The target is an ImmA/IrrE family metallo-endopeptidase from Bacillota, possibly just one domain of it.

Target sequence: MKFTVNNLEWTMAFTDADKAFLNENGNTILGLTEYVNQTISIRKGMTKELTRSTVIHELCHCFLFSFGFCAESYDEEAVCNLFGSHADAILDLTDKFMKERGE

Starting binder sequence: MPSLDELIAAYRAATSPAKKAMLAARILLFIIPLFAKLERDNGGEPPIGWDSSPERRKRFAAVARRRIEFYKKNPDASQ

The predicted pose of the binder on its target:
């Protein structure tokens, strides 16, 4: 799925590569937002609710980056403000992604 | 306790800005525990404040709960 946030183009897709979802310690991660490539990867084989939760989470990273936030410049209030201001867009993108993948 | 799907459906059905803001905060409050174990090293990116530690996640949940209570008490608020 391709989409735009604050004039930045993003691609979100399920990935087949389970190995790409291990961190340095071998622990499994379920989603990955890559800022350099502006891509979001979601692990296959999760429940519908866990998939939806993971997509919403990664889109929060995507929107934070796209509106110019770095980790040093925001706190818990800023994350809540961002989601509250963009919830319609985030949830619409989540719904579209879930439907296009048969969810 | 409502499921994530029920919270999202309620958010979309809501027409007032205050109710939408309250439900958005409830959605965030729902997803915080699911990500506590799942987002440790985001490809070398610095941690985002809300998922960097148990203490940060607890503070994030507290902010979300405070916003829920605020919009329950202020149904005409626009933020």
């Amino acid at each position: 799925m391709k989409f735009t946030v604050n004039n930045l183009e993003w691609t979100m897709a399920f990935t087949d590569a389970d190995k790409a979802f291990l961190n340095e310690n071998g622990n499994t991660i379920l989603g990955l937002t890559e800022y350099v490539n502006q891509t979001i990867s979601i692990r296959k084989g999760m429940t519908k609710e866990l998939t939806r939760s993971t997509v919403i989470h990664e889109l929060c990273h995507c929107f934070l980056f796209s509106f110019g936030f770095c980790a040093e410049s925001y706190d818990e209030e800023a994350v809540c403000n961002l989601f509250g201001s963009h919830a319609d867009a985030i949830l619409d993108l989540t719904d579209k992604f879930m439907k296009e993948r048969g969810e | 306790m409502p499921s994530l799907d029920e919270l999202i459906a309620a958010y979309r059905a809501a027409t007032s800005p205050a109710k939408k803001a309250m439900l958005a905060a409830r959605i965030l409050l729902f997803i915080i525990p699911l990500f506590a174990k799942l987002e440790r090293d985001n490809g070398g990116e610095p941690p985002i404040g809300w998922d960097s530690s148990p203490e940060r996640r607890k503070r994030f949940a507290a902010v979300a709960r405070r916003r829920i209570e605020f919009y329950k008490k202020n149904p005409d608020a626009s933020q």

Every structure and binding outcome described here is a computed prediction, not a measurement.

## Variant 1

Does mutating the binder's Tyr11 to Arg, Asp41 to Asn and Phe60 to Met undermine what the starting design, our first parent, does well? No, it is predicted to build on it, and this variant becomes the parent.

In the first helix, Tyr11 packs against the target's Ala87, Asp88 and Leu91 and hydrogen-bonds to Asp88. Arg instead forms a salt bridge with Asp88, plausibly a better match for that acid. Met60 keeps Phe's contacts with target Glu76 and Val79 but loses Cys80, while position 41 stays clear of the interface.

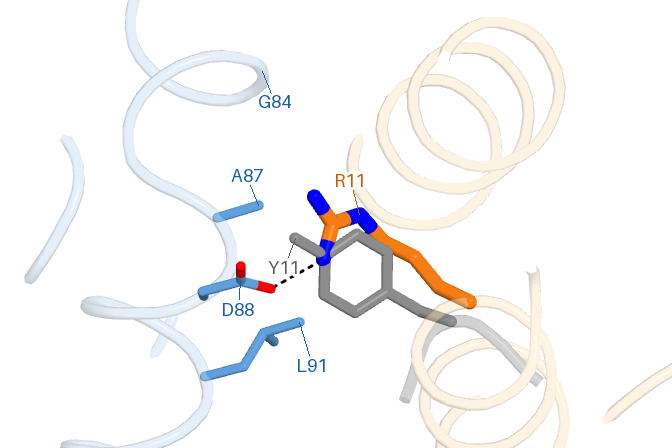
Tyr11 to Arg near target Ala87, Asp88 and Leu91, with the old side chain gray, the new one orange and target residues blue. The close-ups each come from a single predicted structure, whose polar contacts are dashed; the text goes by what most predictions agree on, which may be fewer bonds.

## Variant 2

What would you expect from Leu4 to Asn, Arg12 to Gly, Phe35 to His and Arg66 to Ser? Expect much weaker binding: the prediction finds no reliable pose.

The parent's Leu4 rests on target Glu49, Arg52, Ser53 and Ile56, while Phe35 only grazes target His57. Binder Arg12 pairs with the target's Asp92 and Asp95, and Arg66 with its Glu77. Losing both positive charges and some nonpolar surface is probably too costly.

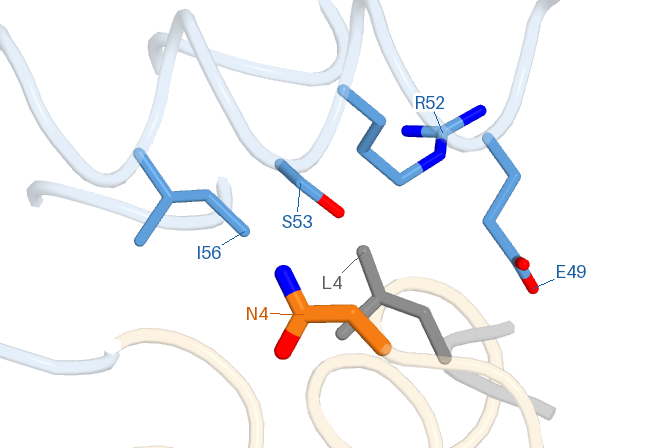
Leu4 to Asn, overlaid on the earlier pose, beside target Glu49, Arg52, Ser53 and Ile56.

## Variant 3

How does a variant with Leu28 to Phe and Ala64 to Met compare with the parent? It is predicted to bind more weakly.

In the second helix, Leu28 touches target Cys80 and Phe83. Phe reaches Cys60, Phe83, Ala87 and Ile90, while Met64 settles against target Cys80. However, the binder shifts, and its Ala24 and Ile27 leave target Phe83. The larger side chains may displace packing that already works.

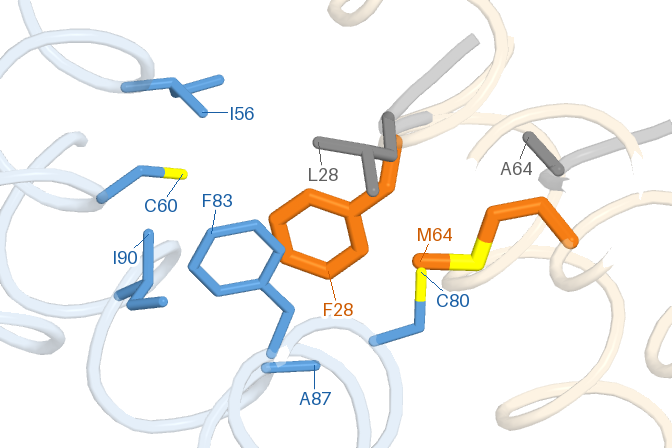
Leu28 to Phe and Ala64 to Met among target Cys60, Cys80, Phe83 and Ile90.

## Variant 4

Do Ile27 to Leu, Leu28 to Met and Lys37 to Ile enhance binding? No, predicted binding falls sharply, with no dependable placement.

The parent's Ile27 and Leu28 both lean on target Phe83, and Lys37 meets target Asn23 and Ile29. The first two replacements remain hydrophobic, so shape may matter around Phe83, though losing the lysine could also be responsible.

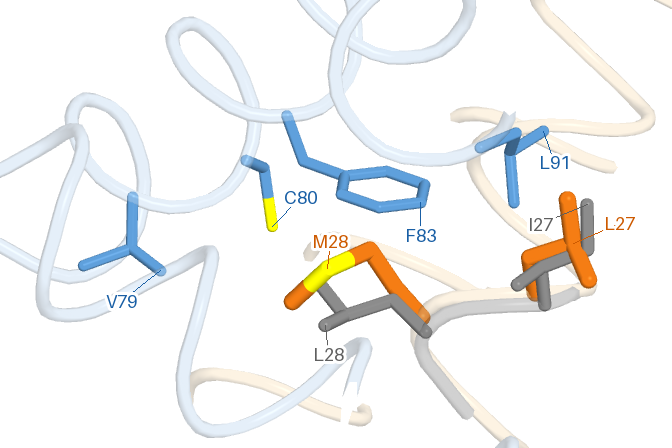
Leu28 to Met and Ile27 to Leu near target Cys80, Phe83 and Leu91.

## Variant 5

What comes of Gly44 to Met, Glu45 to Val, Pro47 to Asp and Ala64 to Leu? A predicted improvement, making this the new parent.

The pose shifts, and the binder's loop engages. Positions 44 and 45 previously make no lasting contact; now Met44 packs on target Leu30, and Val45 forms backbone hydrogen bonds with target Thr28 and Leu30. Pro47 touches target Tyr35, whereas Asp47 hydrogen-bonds with Gly31, Thr33, Glu58 and His61, despite sharing Glu58's charge. Leu64 fills out a faint contact with target Cys80. The backbone pairing likely helps, but no single mutation can claim the gain.

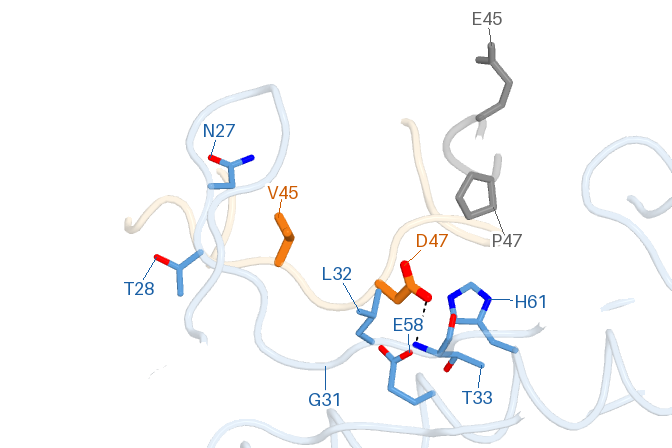
Pro47 to Asp and Glu45 to Val by target Thr28, Gly31, Thr33 and His61, with the old binder overlaid on the new pose.

## Variant 6

Do Leu4 to Trp, Arg12 to Tyr, Leu34 to Arg and Asp47 to His undermine the parent? Yes, severely, in a prediction that yields no trustworthy complex.

Tyr cannot reproduce Arg12's salt bridges to target Asp92 and Asp95. Trp adds bulk where Leu4 meets target Arg52 and Ser53, Arg brings charge where Leu34 brushes target Leu50, and His may crowd the loop at target Gly31. Any of these could contribute.

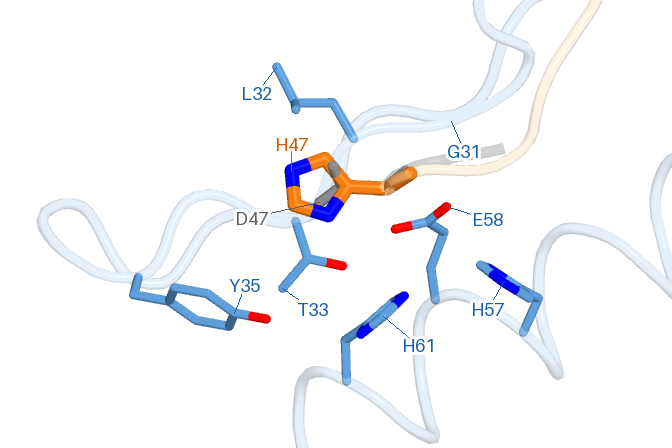
Asp47 to His near target Gly31, Thr33, Glu58 and His61.

## Variant 7

What would you expect from Asp47 to Pro and Arg56 to Lys? Expect roughly unchanged binding, according to the prediction; the parent stays.

Pro47 trades Asp's hydrogen bonds for packing on target Ile29, Gly31, Leu32 and Glu58, and removes a likely repulsion from Glu58. Lys56 scarcely reaches target Glu76, with which Arg forms a salt bridge. Unless the two effects cancel, neither Asp47 nor that bridge is essential.

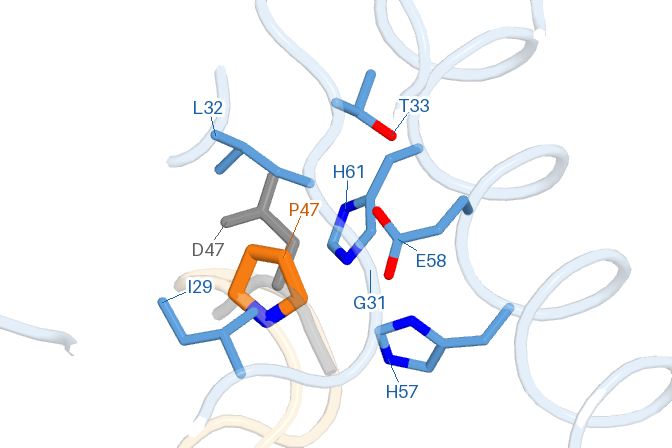
Asp47 to Pro beside target Ile29, Gly31, Leu32 and Glu58.

## Variant 8

How does the binder fare with Phe30 to Asp, Asp51 to Lys and Arg56 to His? It is predicted to bind far more weakly than the parent.

Position 30 loses its packing on target Glu49, position 51 loses its hydrogen bond to target His57, and His56 offers target Glu76 only a hydrogen bond. The loop also loses its pairing with target Gly31. Replacing an aromatic ring with an acid near Glu49 is one plausible cause.

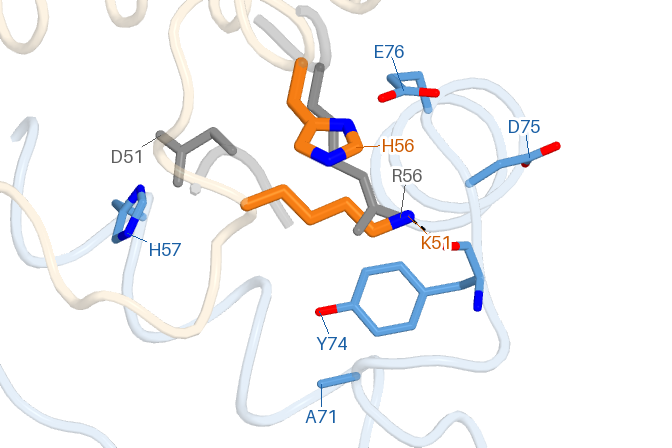
Arg56 to His and Asp51 to Lys near target His57, Tyr74 and Glu76.

## Variant 9

Do Leu4 to Lys, Ile27 to Ala and Val63 to Leu enhance binding? No, they greatly reduce it in the prediction, leaving the pose uncertain.

Lys puts a positive charge where Leu4 lies against target Arg52, and Ala removes most of the side chain that meets target Phe83. Both look unfavorable, so little can be concluded about enlarging Val63 beside target Glu77 and Cys80.

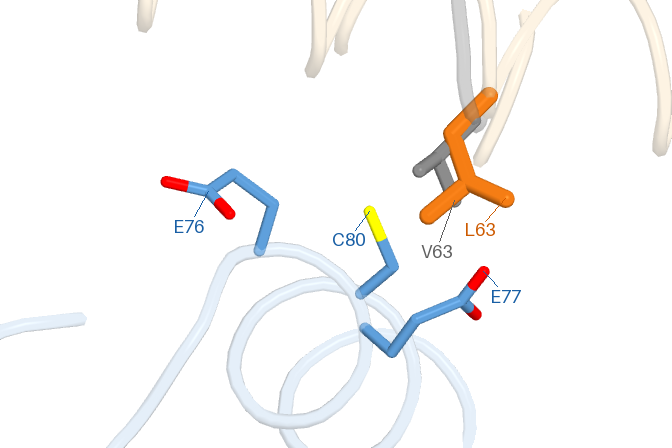
Val63 to Leu, laid onto the earlier pose, near target Glu76, Glu77 and Cys80.

## Variant 10

What is the outcome of Arg11 to Phe, Met44 to Ala and Arg67 to Leu? A large predicted reduction, without a convincing bound structure.

Arg11 pairs with target Asp88, and Arg67 pairs with target Glu77 while hydrogen-bonding to Asn81. Nonpolar replacements can do neither job, which probably matters on this acidic surface. Ala also shortens the side chain covering target Leu30.

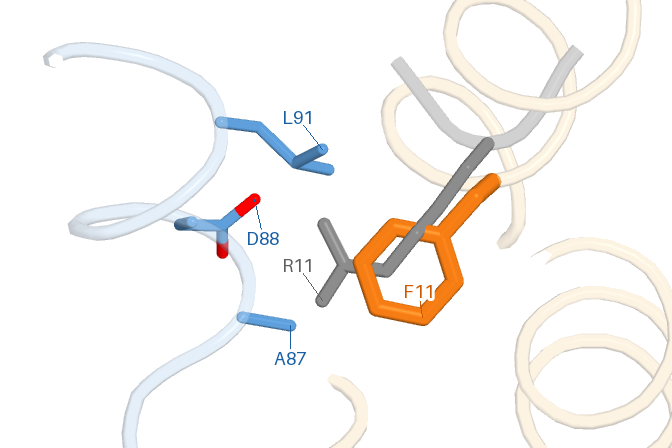
Arg11 to Phe beside target Ala87, Asp88 and Leu91.

## Variant 11

Do Asp5 to Glu, Ile27 to Phe, Leu28 to Phe and Asp47 to Glu undermine the parent? Yes, heavily: the modelled binder finds no secure position.

The Glu mutations preserve charge but lengthen side chains near target Arg52 and Glu58, respectively. Two new rings must also fit where Ile27 and Leu28 meet target Phe83. Crowding there would be consistent with the earlier Phe28 variant.

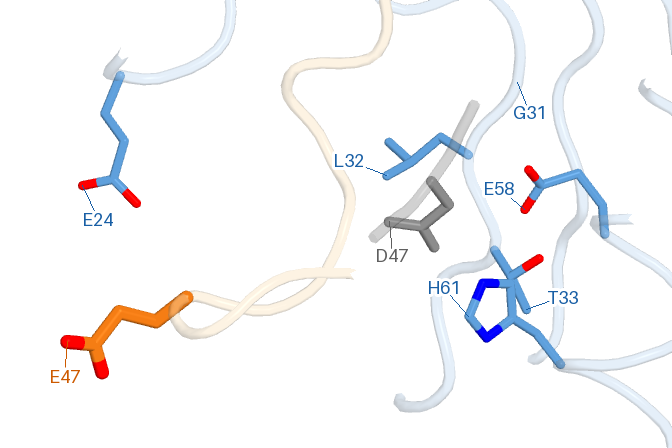
Asp47 to Glu, superimposed on the earlier pose, near target Gly31, Glu58 and His61.

## Variant 12

What would you expect from Ala24 to Trp, Ile31 to Thr and Trp50 to Leu? Weaker binding is the prediction.

The parent's Trp50 spreads across target His57, Cys60, His61, Leu64, Tyr74 and Val79; Leu holds none of them. Thr31 keeps target Ser53 but loses Ile56. Trp24 reaches beyond target Phe83 to Ala87, Ile90 and Leu91, yet the pose shifts, and these additions apparently fail to offset the losses.

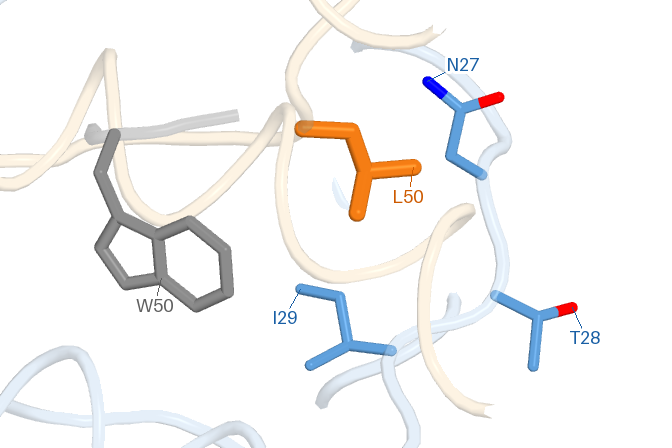
Trp50 to Leu with target Asn27, Thr28 and Ile29, the old binder overlaid on the new pose.

## Variant 13

How does a variant with Ile32 to Val, Leu38 to Val and Asp51 to Gly compare? It is predicted to bind more tightly, and replaces the parent.

Position 32 remains off the interface, and Val38 preserves Leu's contact with target Leu50. Gly51 gives up a hydrogen bond to target His57, but the backbone of binder Ile48 gains one. Glycine's flexibility may let the loop resettle, although other loop contacts disappear and the cause remains unclear.

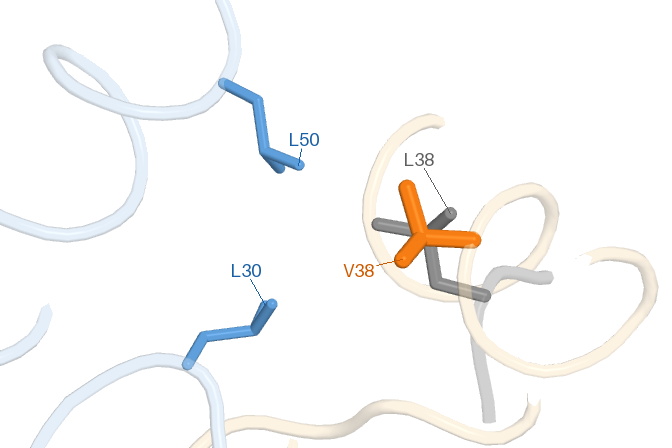
Leu38 to Val near target Leu30 and Leu50.

## Variant 14

Do Ala25 to Asp and Ile48 to Ser enhance binding? Yes, the prediction improves, and both mutations carry forward into the parent.

Ser48 keeps the backbone hydrogen bonds to target His57 and His61, and replaces Ile's packing on His61 with another hydrogen bond. A small hydroxyl side chain plausibly suits this polar ring. Asp25 only just reaches target Cys80, which Ala does not contact, but it could contribute too.

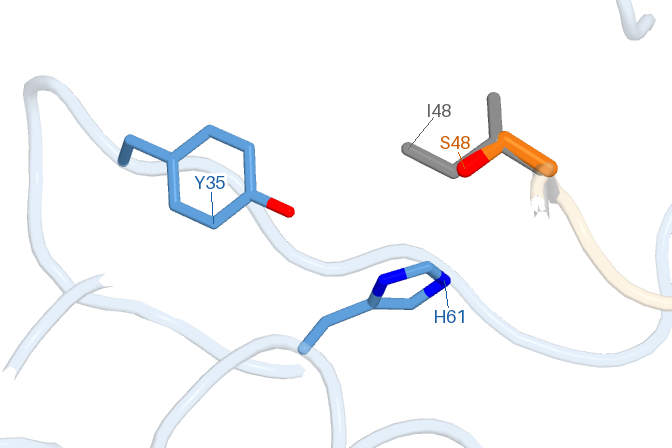
Ile48 to Ser beside target Tyr35 and His61.

## Variant 15

What results from Ile27 to Trp and Met60 to Ser? A steep predicted reduction, with no credible docking arrangement.

Met60, in the third helix, covers target Glu76, Val79 and Cys80, and Ser is probably too short and polar to substitute. Trp may meanwhile be a poor fit where Ile27 meets target Phe83.

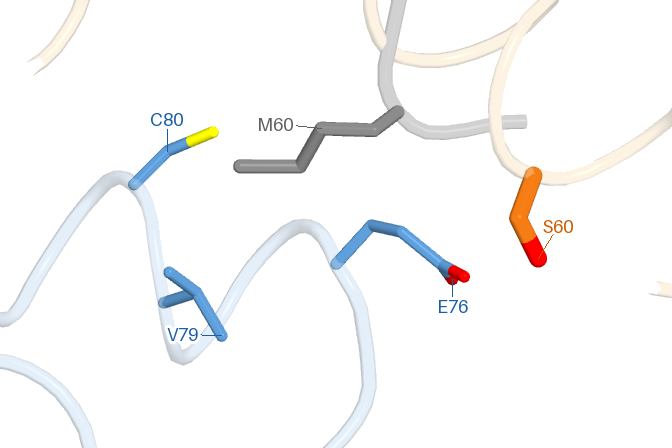
Met60 to Ser, placed on the earlier pose, near target Glu76, Val79 and Cys80.

## Variant 16

Do Leu4 to Val, Arg12 to Tyr and Gly51 to Ser undermine the parent? Yes, predicted binding is much weaker.

Tyr12 loses Arg's salt bridges to target Asp92 and Asp95 and its hydrogen bond to the Leu91 backbone, likely a major cost. Val4 merely skims target Arg52, where Leu packs. Ser51 gains a hydrogen bond to target His57, but binder Ser48 loses its own.

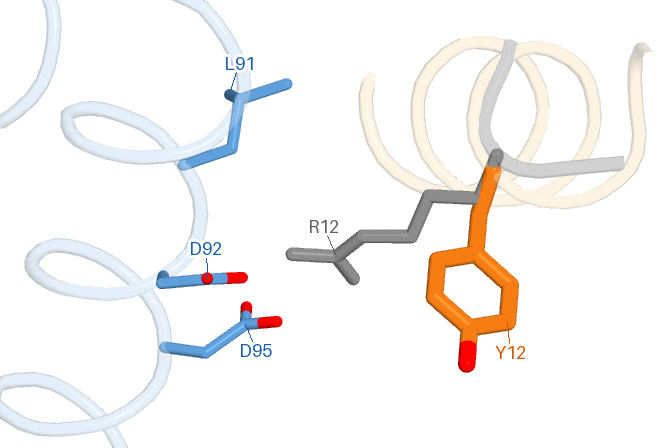
Arg12 to Tyr beside target Leu91, Asp92 and Asp95.

## Variant 17

What would you expect from Ala24 to Ser, Gly49 to Lys and Arg66 to Thr? Expect far weaker binding, going by the prediction.

Ser24 still touches target Phe83, but Thr66 loses Arg's salt bridge to target Glu77. Where Gly49 grazes target His61, Lys grazes Ala71 and Glu72, and binder Ser48 loses its hydrogen bond to target His57. The missing charge and disturbed loop may both count.

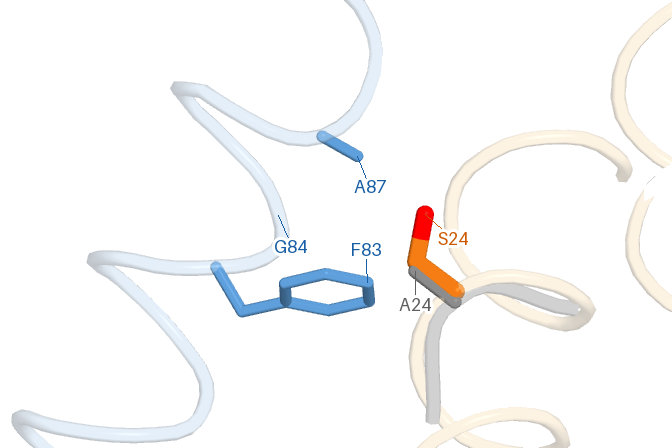
Ala24 to Ser near target Phe83, Gly84 and Ala87.

## Variant 18

How does the binder fare with Arg11 to Glu and Ala24 to Glu? It is predicted to bind far more weakly, and its placement is unresolved.

Glu11 would turn the attraction to target Asp88 into repulsion, while Glu24 would put a charge where Ala meets the hydrophobic target Phe83.

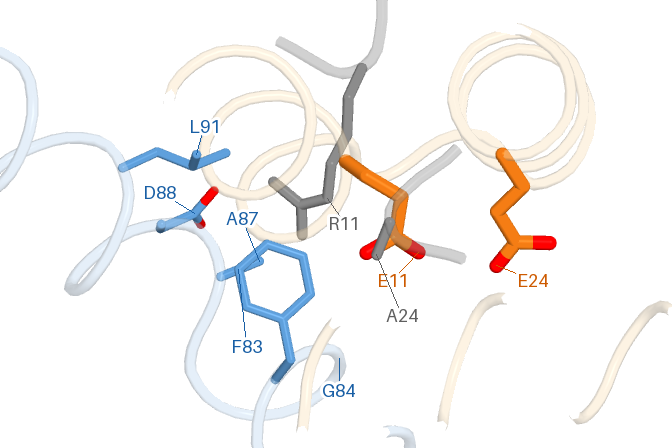
Arg11 to Glu and Ala24 to Glu, overlaid on the earlier pose, near target Phe83 and Asp88.

## What the predictions favor

The best design is variant 14, which also carries the mutations of variants 1, 5 and 13. It has a confidently modelled interface and is predicted to bind far better than the start.

Final binder sequence: MPSLDELIAARRAATSPAKKAMLADRILLFIVPLFAKVERNNGMVPDSGWGSSPERRKRMAAVLRRRIEFYKKNPDASQ

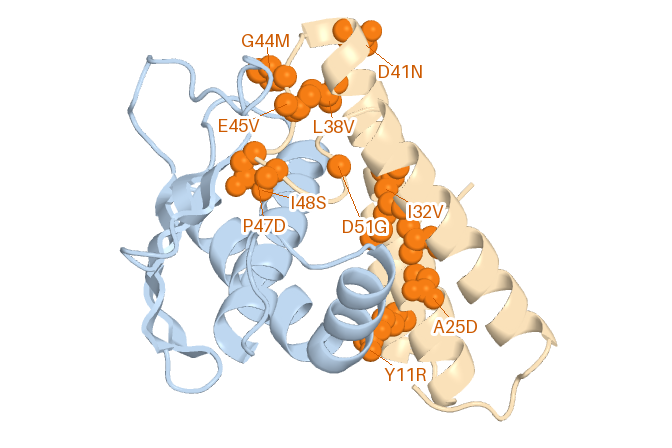
The final complex, with the target pale blue, the binder pale orange and side chains that differ from the start as orange spheres.

The predictions favor complementary charges along the helices: binder Arg11 for target Asp88, Arg12 for Asp92 and Asp95, Arg59 for Glu76, Arg66 and Arg67 for Glu77, and Asp5 for Arg52.

They also favor closely fitted nonpolar side chains: binder Ala24, Ile27 and Leu28 around target Phe83, Met60 and Leu64 against Cys80, Leu4 along Arg52, and Trp50 across His57 and Val79. In the loop, they favor binder Met44 and Val45 lying along target Thr28 and Leu30, Asp or Pro at 47, a small polar Ser48 for the target's histidines, and Gly at 49 and 51.

Avoid removing Arg11, Arg12, Arg66 or Arg67, shrinking Trp50 or Met60, or adding bulk or charge around target Phe83. Every variant altering binder Leu4 or Ile27 also fares much worse in the predictions. Because mutations always arrive in groups, these preferences remain inferences about the individual positions.